# Shaping a minibinder against 6-carboxy-5,6,7,8-tetrahydropterin synthase

The target was 6-carboxy-5,6,7,8-tetrahydropterin synthase from Gammaproteobacteria, possibly one domain of it. The site spanned helices and neighbouring strands and loops, and the binder was a helical protein of 76 residues.

Target sequence: MPIDTLTTIEITKEDLKFSAAHFTIFSATERERLHGHNFKVSLDITAEVGDNGMCFSYVEIKQRLRALVAQYDEYLVLPANSPYLTISEEGDNYRVEFNGEVMRFIKADTLLLPIRNSTVEEFARLLLERLLEDSDFIQGNGVRSLIMKVSSGPGQSGSATWRQTMGD

Starting binder: SNEERIAIVRAQIIAVEDYILQKLLERRAVRREIARSGLSREEQRRLTRERASPSPAAIAANQLIQRLWPLLAELR

Computed backbone of the complex, before any changes:
Amino acid sequence: MPIDTLTTIEITKEDLKFSAAHFTIFSATERERLHGHNFKVSLDITAEVGDNGMCFSYVEIKQRLRALVAQYDEYLVLPANSPYLTISEEGDNYRVEFNGEVMRFIKADTLLLPIRNSTVEEFARLLLERLLEDSDFIQGNGVRSLIMKVSSGPGQSGSATWRQTMGD
Amino acid sequence: SNEERIAIVRAQIIAVEDYILQKLLERRAVRREIARSGLSREEQRRLTRERASPSPAAIAANQLIQRLWPLLAELR
Repeated sequence: MPIDTLTTIEITKEDLKFSAAHFTIFSATERERLHGHNFKVSLDITAEVGDNGMCFSYVEIKQRLRALVAQYDEYLVLPANSPYLTISEEGDNYRVEFNGEVMRFIKADTLLLPIRNSTVEEFARLLLERLLEDSDFIQGNGVRSLIMKVSSGPGQSGSATWRQTMGD
Repeated sequence: SNEERIAIVRAQIIAVEDYILQKLLERRAVRREIARSGLSREEQRRLTRERASPSPAAIAANQLIQRLWPLLAELR
């Protein structure tokens, strides 16, 4: 292709947000206090423009992303893969230990996510990984790259990038 | 086969995701209606608890999907 036929579309709908409680862990002995953010999510999609001058149908990708983001809304998020937390079950609660401190949270209010830290970059990476679970859908839409962005406020954002691997 | 099991779990995840999203959007619409009502802050909080809290079915759906994602990861 002598001319670039790729276009980038940004998905930033109002409903791509989740309110969650969390804390960032800095070391074996240092963490943030428990607090919350209204996290905002956006997705940049770079894809081929179709024969009728219309980009792929992003409606399906948008719906999948909306559904992924909705799962985190109004939860406490904990990093199940953190080397600094010990998480165990106590009836209807999780028992969470950090540096000798013990916290207890209701299971129904809590998401244990397969992340190492409850940071915007880890949220972006997890959301991107789960969106990519449908590789046939992504390839079927001519998608070449995805950039998932998560923001906790002005100047506090993280992103994760996926790029199509070119064969041969 | 493992590929068939993966496909089944993915289909379950998609169905549960669609349900969770539908219920979240319904709750958000009710919250917007209450916010525009002109009622006192106290009455708005009462109506939000009564009409815009997650239903038991919506809570159970999220608990289910918390189990489905690790299952999918294990199968891969």

All structures and effects here were computed, with each outcome decided by a prediction model's score for the interface and none by an assay. Each trial altered the template, the best design so far. Three-letter names denote target residues unless marked as the binder's, and spelled-out names denote binder residues.

## The contacts of helices 1 and 3

The first trial changed aspartate 18 to glutamate, asparagine 62 to aspartate and leucine 72 to phenylalanine. Position 18, in helix 1, had formed a salt bridge with Arg64. In helix 3, position 62 had hydrogen-bonded to Tyr75 and the Gln71 backbone, and 72 had rested against Glu133. The variant scored far below the template. The model could not place it reliably, leaving the cause unknown.

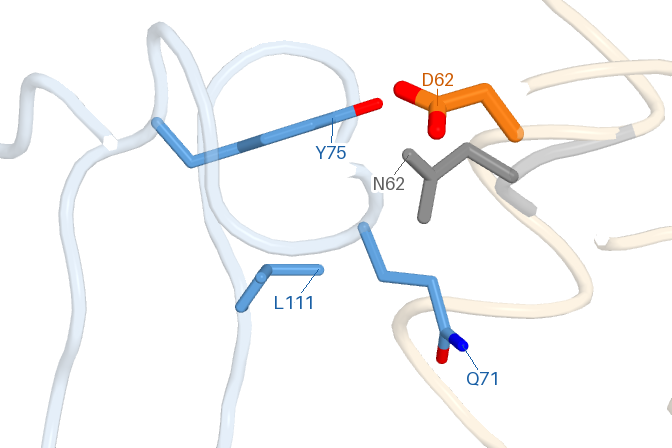
Asparagine 62 to aspartate, overlaid on the template's pose near Gln71, Tyr75 and Leu111, with the old side chain gray, the new one orange and target residues blue. Dashes in these pictures mark polar contacts in a single prediction; only those that persist from model to model count as bonds in the text.

Next came leucine 25 to isoleucine, arginine 28 to lysine and glutamine 66 to methionine. Leucine 25 had grazed Arg66, arginine 28 had bonded to Asp73 and the Lys17 backbone, and glutamine 66 had lain on Leu111 while bonding to the Thr110 backbone. The changes were predicted to weaken binding. Lysine kept the salt bridge and methionine the packing, but both backbone hydrogen bonds disappeared, a possible cost.

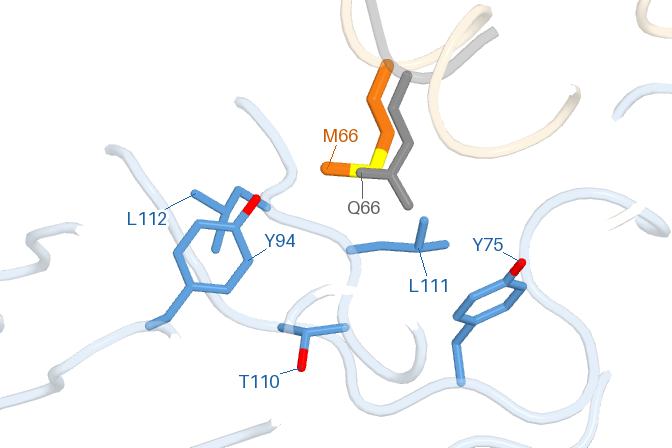
Glutamine 66 to methionine, near Thr110, Leu111 and Leu112.

The third trial changed arginine 10 to lysine, glutamate 17 to arginine and arginine 76 to tyrosine. Both arginines had engaged Glu133, with 10 also pairing with Asp134, while glutamate 17 had touched Ala67 and hydrogen-bonded to Gln71. By the score, the result was far inferior. No dependable pose emerged, though removing two arginines from an acidic patch may have hurt.

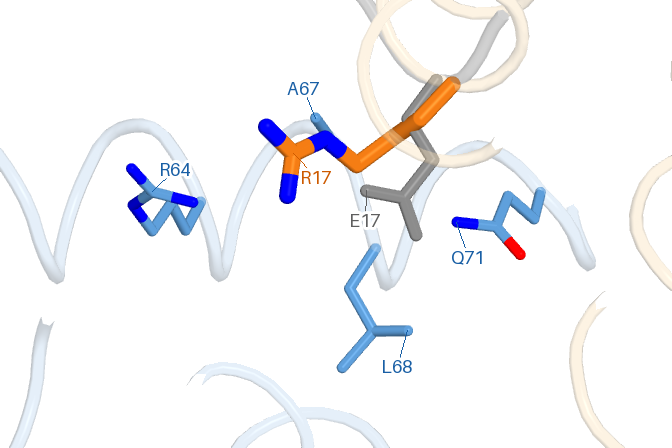
Glutamate 17 to arginine, near Arg64, Ala67 and Gln71.

## Around Gln71 and Leu111

Isoleucine 14 to lysine, asparagine 62 to aspartate and isoleucine 65 to valine followed. Position 14 had brushed Arg64, and the other two had met Gln71. This design scored below the template. Lysine found no stable partner, and valine still reached Gln71. Aspartate held Tyr75 but lost the Gln71 backbone bond, probably because it lacks asparagine's hydrogen-bond donor.

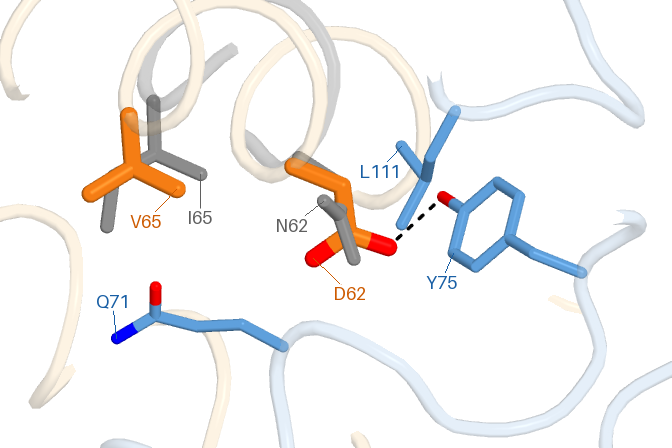
Asparagine 62 to aspartate and isoleucine 65 to valine, near Gln71 and Tyr75.

The fifth trial changed leucine 21 to tyrosine, glutamine 66 to tryptophan and tryptophan 69 to leucine. Leucine 21 had covered Arg66, Ala67 and Ala70, glutamine 66 had sat by Thr110 and Leu111, and tryptophan 69 had spanned Leu68, Gln71, Arg130 and Glu133. Predicted binding weakened greatly. The new tryptophan reached a broad patch including Tyr72 and Leu113, but leucine 69 kept only Arg130 and tyrosine lost Ala70. Added bulk in one place apparently could not offset losses elsewhere.

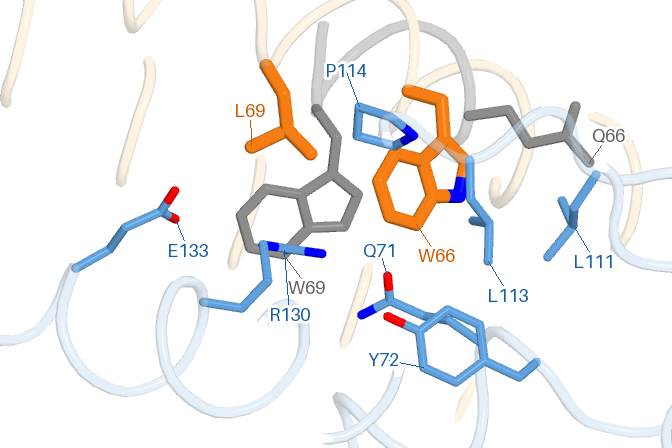
Glutamine 66 to tryptophan and tryptophan 69 to leucine, near Tyr72, Leu111, Arg130 and Glu133.

## The charged end of helix 1

Arginine 27 to glutamate, arginine 28 to lysine and arginine 31 to asparagine altered a cluster facing Asp73 and Glu74. Arginine 27 had only skimmed Glu74, while the others had made salt bridges. The score was essentially unchanged. Positions 27 and 31 lost contact, lysine paired with Asp15 despite nearby Arg66, and leucine 21 shifted toward Gln63. This end seemed able to trade partners.

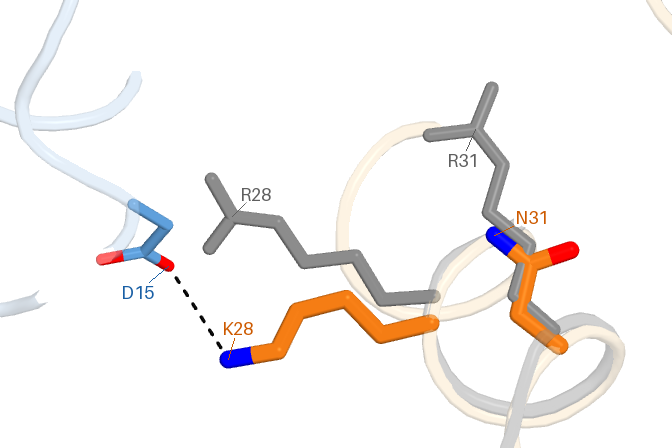
Arginine 28 to lysine and arginine 31 to asparagine, near Asp15, with the old binder overlaid on the new pose.

## Both helices along the target's helical face

The seventh trial changed arginine 10 to lysine, glutamate 17 to lysine and isoleucine 20 to leucine. Position 10 had held Glu133 and Asp134, while 17 and 20 had lain along Ala67, Ala70 and Gln71. The variant scored well below the template. Lysine 17 paired with Asp134 but lost the Gln71 hydrogen bond, and the other two made only glancing contact. A looser hold on Gln71 may have contributed.

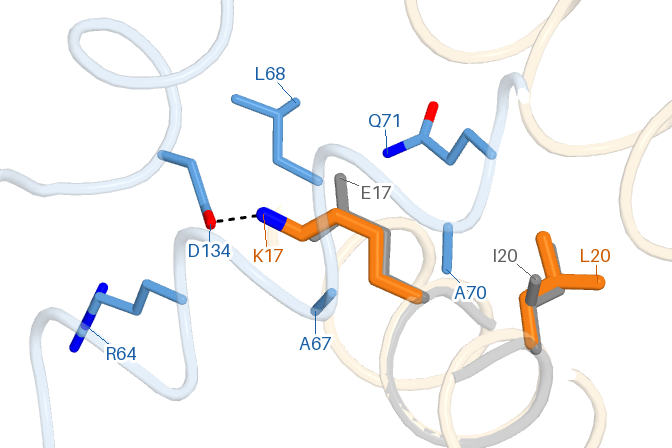
Glutamate 17 to lysine and isoleucine 20 to leucine, near Ala67, Gln71 and Asp134.

Asparagine 62 to serine, leucine 72 to tyrosine and arginine 76 to glutamate came next. The first had contacted Gln71 and Tyr75, the others Glu133. Binding was predicted to be much weaker. The pose was too uncertain to read, although glutamate 76 could have repelled Glu133.

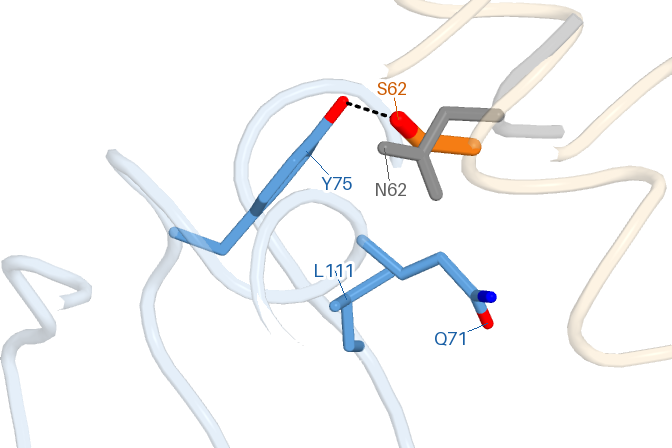
Asparagine 62 to serine, near Gln71, Tyr75 and Leu111.

The ninth trial changed leucine 25 to glutamate, arginine 28 to glutamate and asparagine 62 to alanine. Position 25 had grazed Arg66, 28 had held Lys17 and Asp73, and 62 had bonded to Gln71 and Tyr75. It scored about level with the template. Both glutamates paired with Arg66, though 28 lay near the like-charged Asp15, and glutamine 66 picked up a Gln71 backbone bond. These gains may have compensated for alanine's minimal contact.

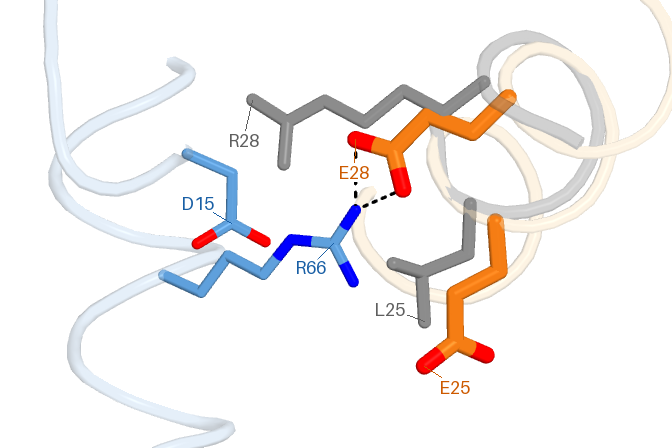
Arginine 28 and leucine 25 to glutamate, near Asp15 and Arg66, with the old binder overlaid on the new pose.

Then came isoleucine 14 to threonine, aspartate 18 to glutamate and glutamine 66 to lysine. The first two had faced Arg64, the third Thr110 and Leu111. The design was far inferior by the score. Lysine kept its contacts and added the Lys107 backbone, but threonine only brushed Asp134 and glutamate had no steady partner. Releasing Arg64 was one plausible cause.

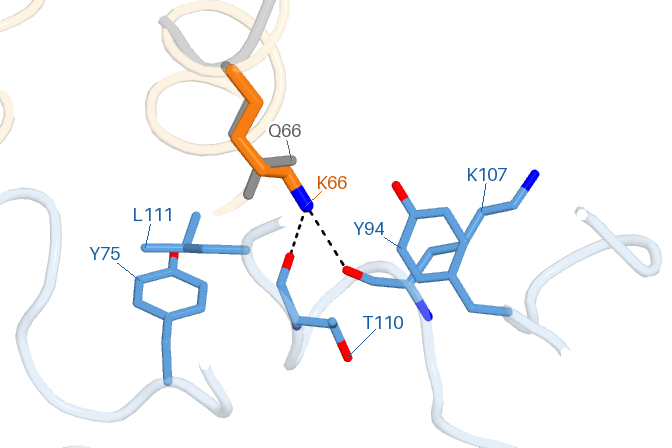
Glutamine 66 to lysine, near Lys107, Thr110 and Leu111.

The eleventh trial changed leucine 24 to phenylalanine, leucine 25 to proline and arginine 31 to asparagine. These had respectively rested on Ala70 and Asp73, grazed Arg66 and paired with Glu74. The score fell far below the template's. Phenylalanine kept only Ala70, and asparagine made no lasting contact. Since that asparagine had been tolerated earlier, the bulky ring or the helix-disrupting proline was the likelier cause.

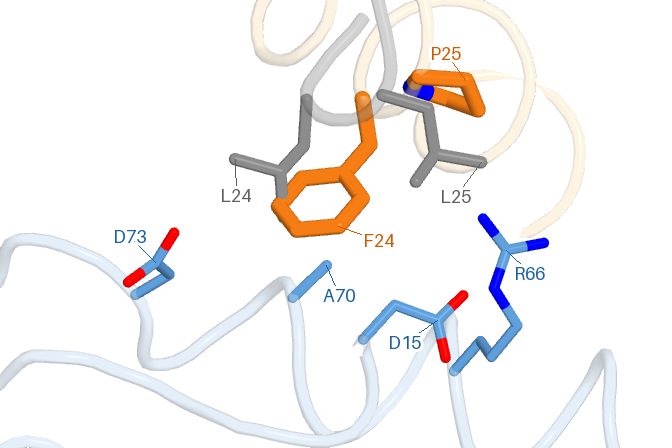
Leucine 24 to phenylalanine and leucine 25 to proline, near Arg66, Ala70 and Asp73.

## Around Glu133, Arg64 and Ala70

Arginine 10 to asparagine, isoleucine 14 to tyrosine and isoleucine 20 to histidine replaced contacts with Glu133 and Asp134, with Arg64, and with Ala70 and Gln71, respectively. The set was predicted to weaken binding sharply. Without a trustworthy pose, no contact could explain why.

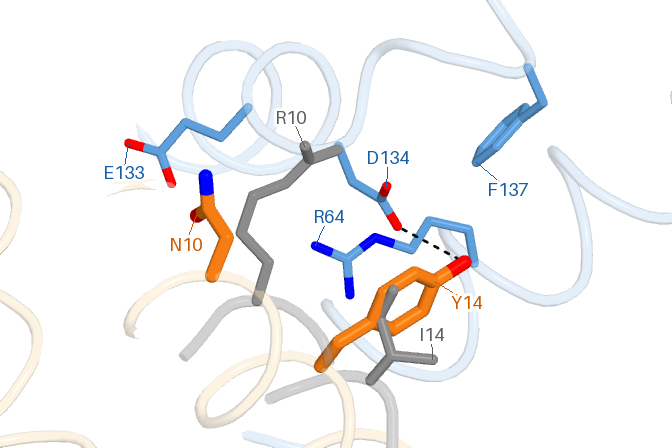
Arginine 10 to asparagine and isoleucine 14 to tyrosine, near Arg64, Glu133 and Asp134.

The thirteenth trial changed leucine 24 to valine, alanine 58 to serine and alanine 73 to arginine. Leucine had touched Ala70 and Asp73, while neither alanine, both in helix 3, had a steady partner. The variant scored above the template and replaced it, carrying all three changes forward. Valine kept Ala70, serine stayed out of contact, and arginine formed salt bridges with Glu129 and Glu133. Matching that acidic patch probably helped, though the arginine was never tested alone.

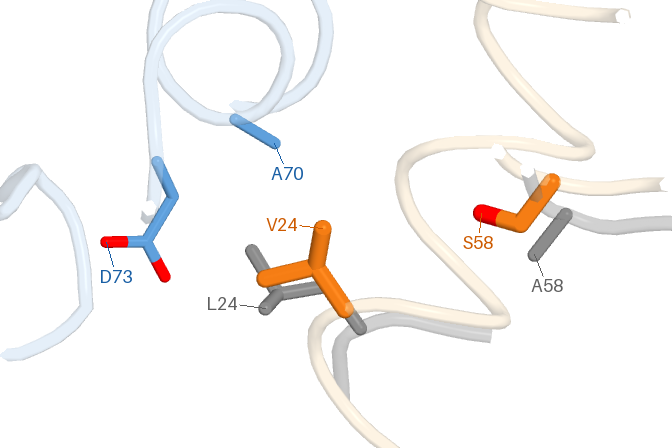
Leucine 24 to valine and alanine 58 to serine, with Ala70 and Asp73.

Arginine 10 to tyrosine, threonine 48 to serine and isoleucine 65 to leucine followed. In this template, arginine 10 had paired with Asp136, threonine 48 in helix 2 had no stable contact, and isoleucine 65 had rested on Gln71. The result was superior by the score and became the template. Tyrosine lay against Glu133 and Asp134 and hydrogen-bonded to Arg64, so its ring and hydroxyl may have suited both sides of that spot. Leucine kept Gln71, and serine remained uninvolved. Glutamine 66 gained a Leu112 backbone bond, while arginine 73 lost Glu133.

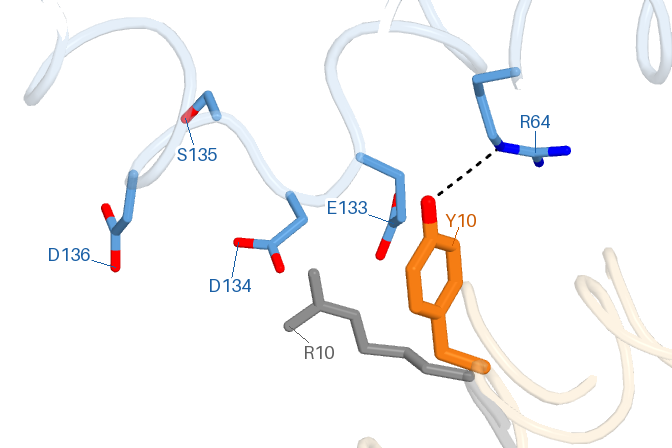
Arginine 10 to tyrosine, near Arg64, Glu133, Asp134 and Asp136.

The fifteenth trial changed isoleucine 14 to leucine, aspartate 18 to serine and tryptophan 69 to phenylalanine. These had respectively packed against Arg64, skimmed Ala67 and covered Arg130 and Glu133. Predicted binding weakened. Leucine kept Arg64, serine made no steady contact, and phenylalanine exchanged Glu133 for Leu68, perhaps because its smaller ring reached less far. Glutamate 17 also lost its Gln71 hydrogen bond.

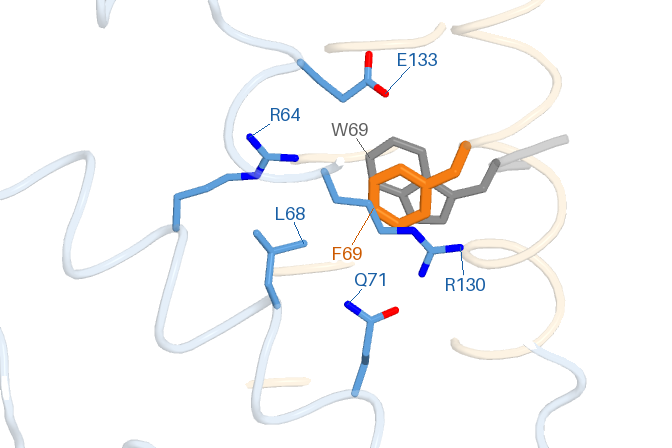
Tryptophan 69 to phenylalanine, near Leu68, Arg130 and Glu133.

Valine 24 to leucine, arginine 28 to isoleucine and glutamine 66 to isoleucine came next. Valine had touched Ala70 and Asp73, arginine had bonded to Asp15, Lys17 and Asp73, and glutamine to the Thr110 and Leu112 backbone. The design scored far below the template. Its placement was uncertain, but neither isoleucine side chain could have supplied those polar bonds.

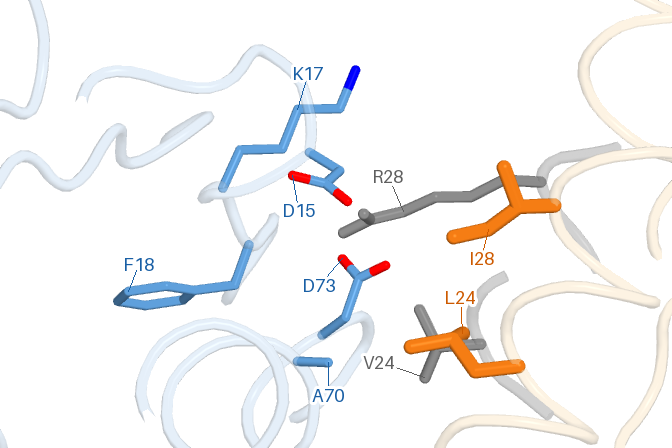
Arginine 28 to isoleucine and valine 24 to leucine, overlaid on the template's pose near Asp15, Lys17, Ala70 and Asp73.

## What the target wants from a binder

The best design came from the fourteenth trial and scored far above the start, with a confidently predicted interface.

Final binder: SNEERIAIVYAQIIAVEDYILQKVLERRAVRREIARSGLSREEQRRLSRERASPSPASIAANQLLQRLWPLLRELR

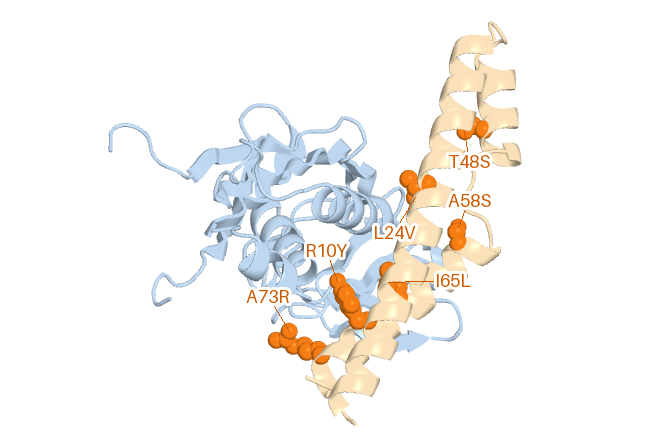
The whole final complex, with the target pale blue, the binder pale orange and side chains that differ from the start as orange spheres.

Changes always came in groups, so preferences at single positions remain inferences. On helix 1, the predictions favored the binder's Tyr10 between Arg64 and the Glu133–Asp134 pair, and its Glu17 bonded to Arg64 and Gln71. Aliphatic side chains at binder positions 14, 20, 21 and 24 covered the target helix from Arg64 to Ala70 and Gln71.

Along helix 3, they favored the binder's Leu65 on Gln71, its Gln66 bonded to the strand backbone around Leu111, and its Trp69 across Arg130 and Glu133. The binder's Leu72, Arg73 and Arg76 suited the neighbouring acidic patch. Binder positions 27, 28, 31 and 62 made useful-looking polar contacts but tolerated some replacement.

The predictions argued against positive charge at binder position 17, negative charge at 62 or 76, aromatic rings at 21, 24 or 72, proline within helix 1, a smaller side chain at 69, and replacing the glutamine at 66.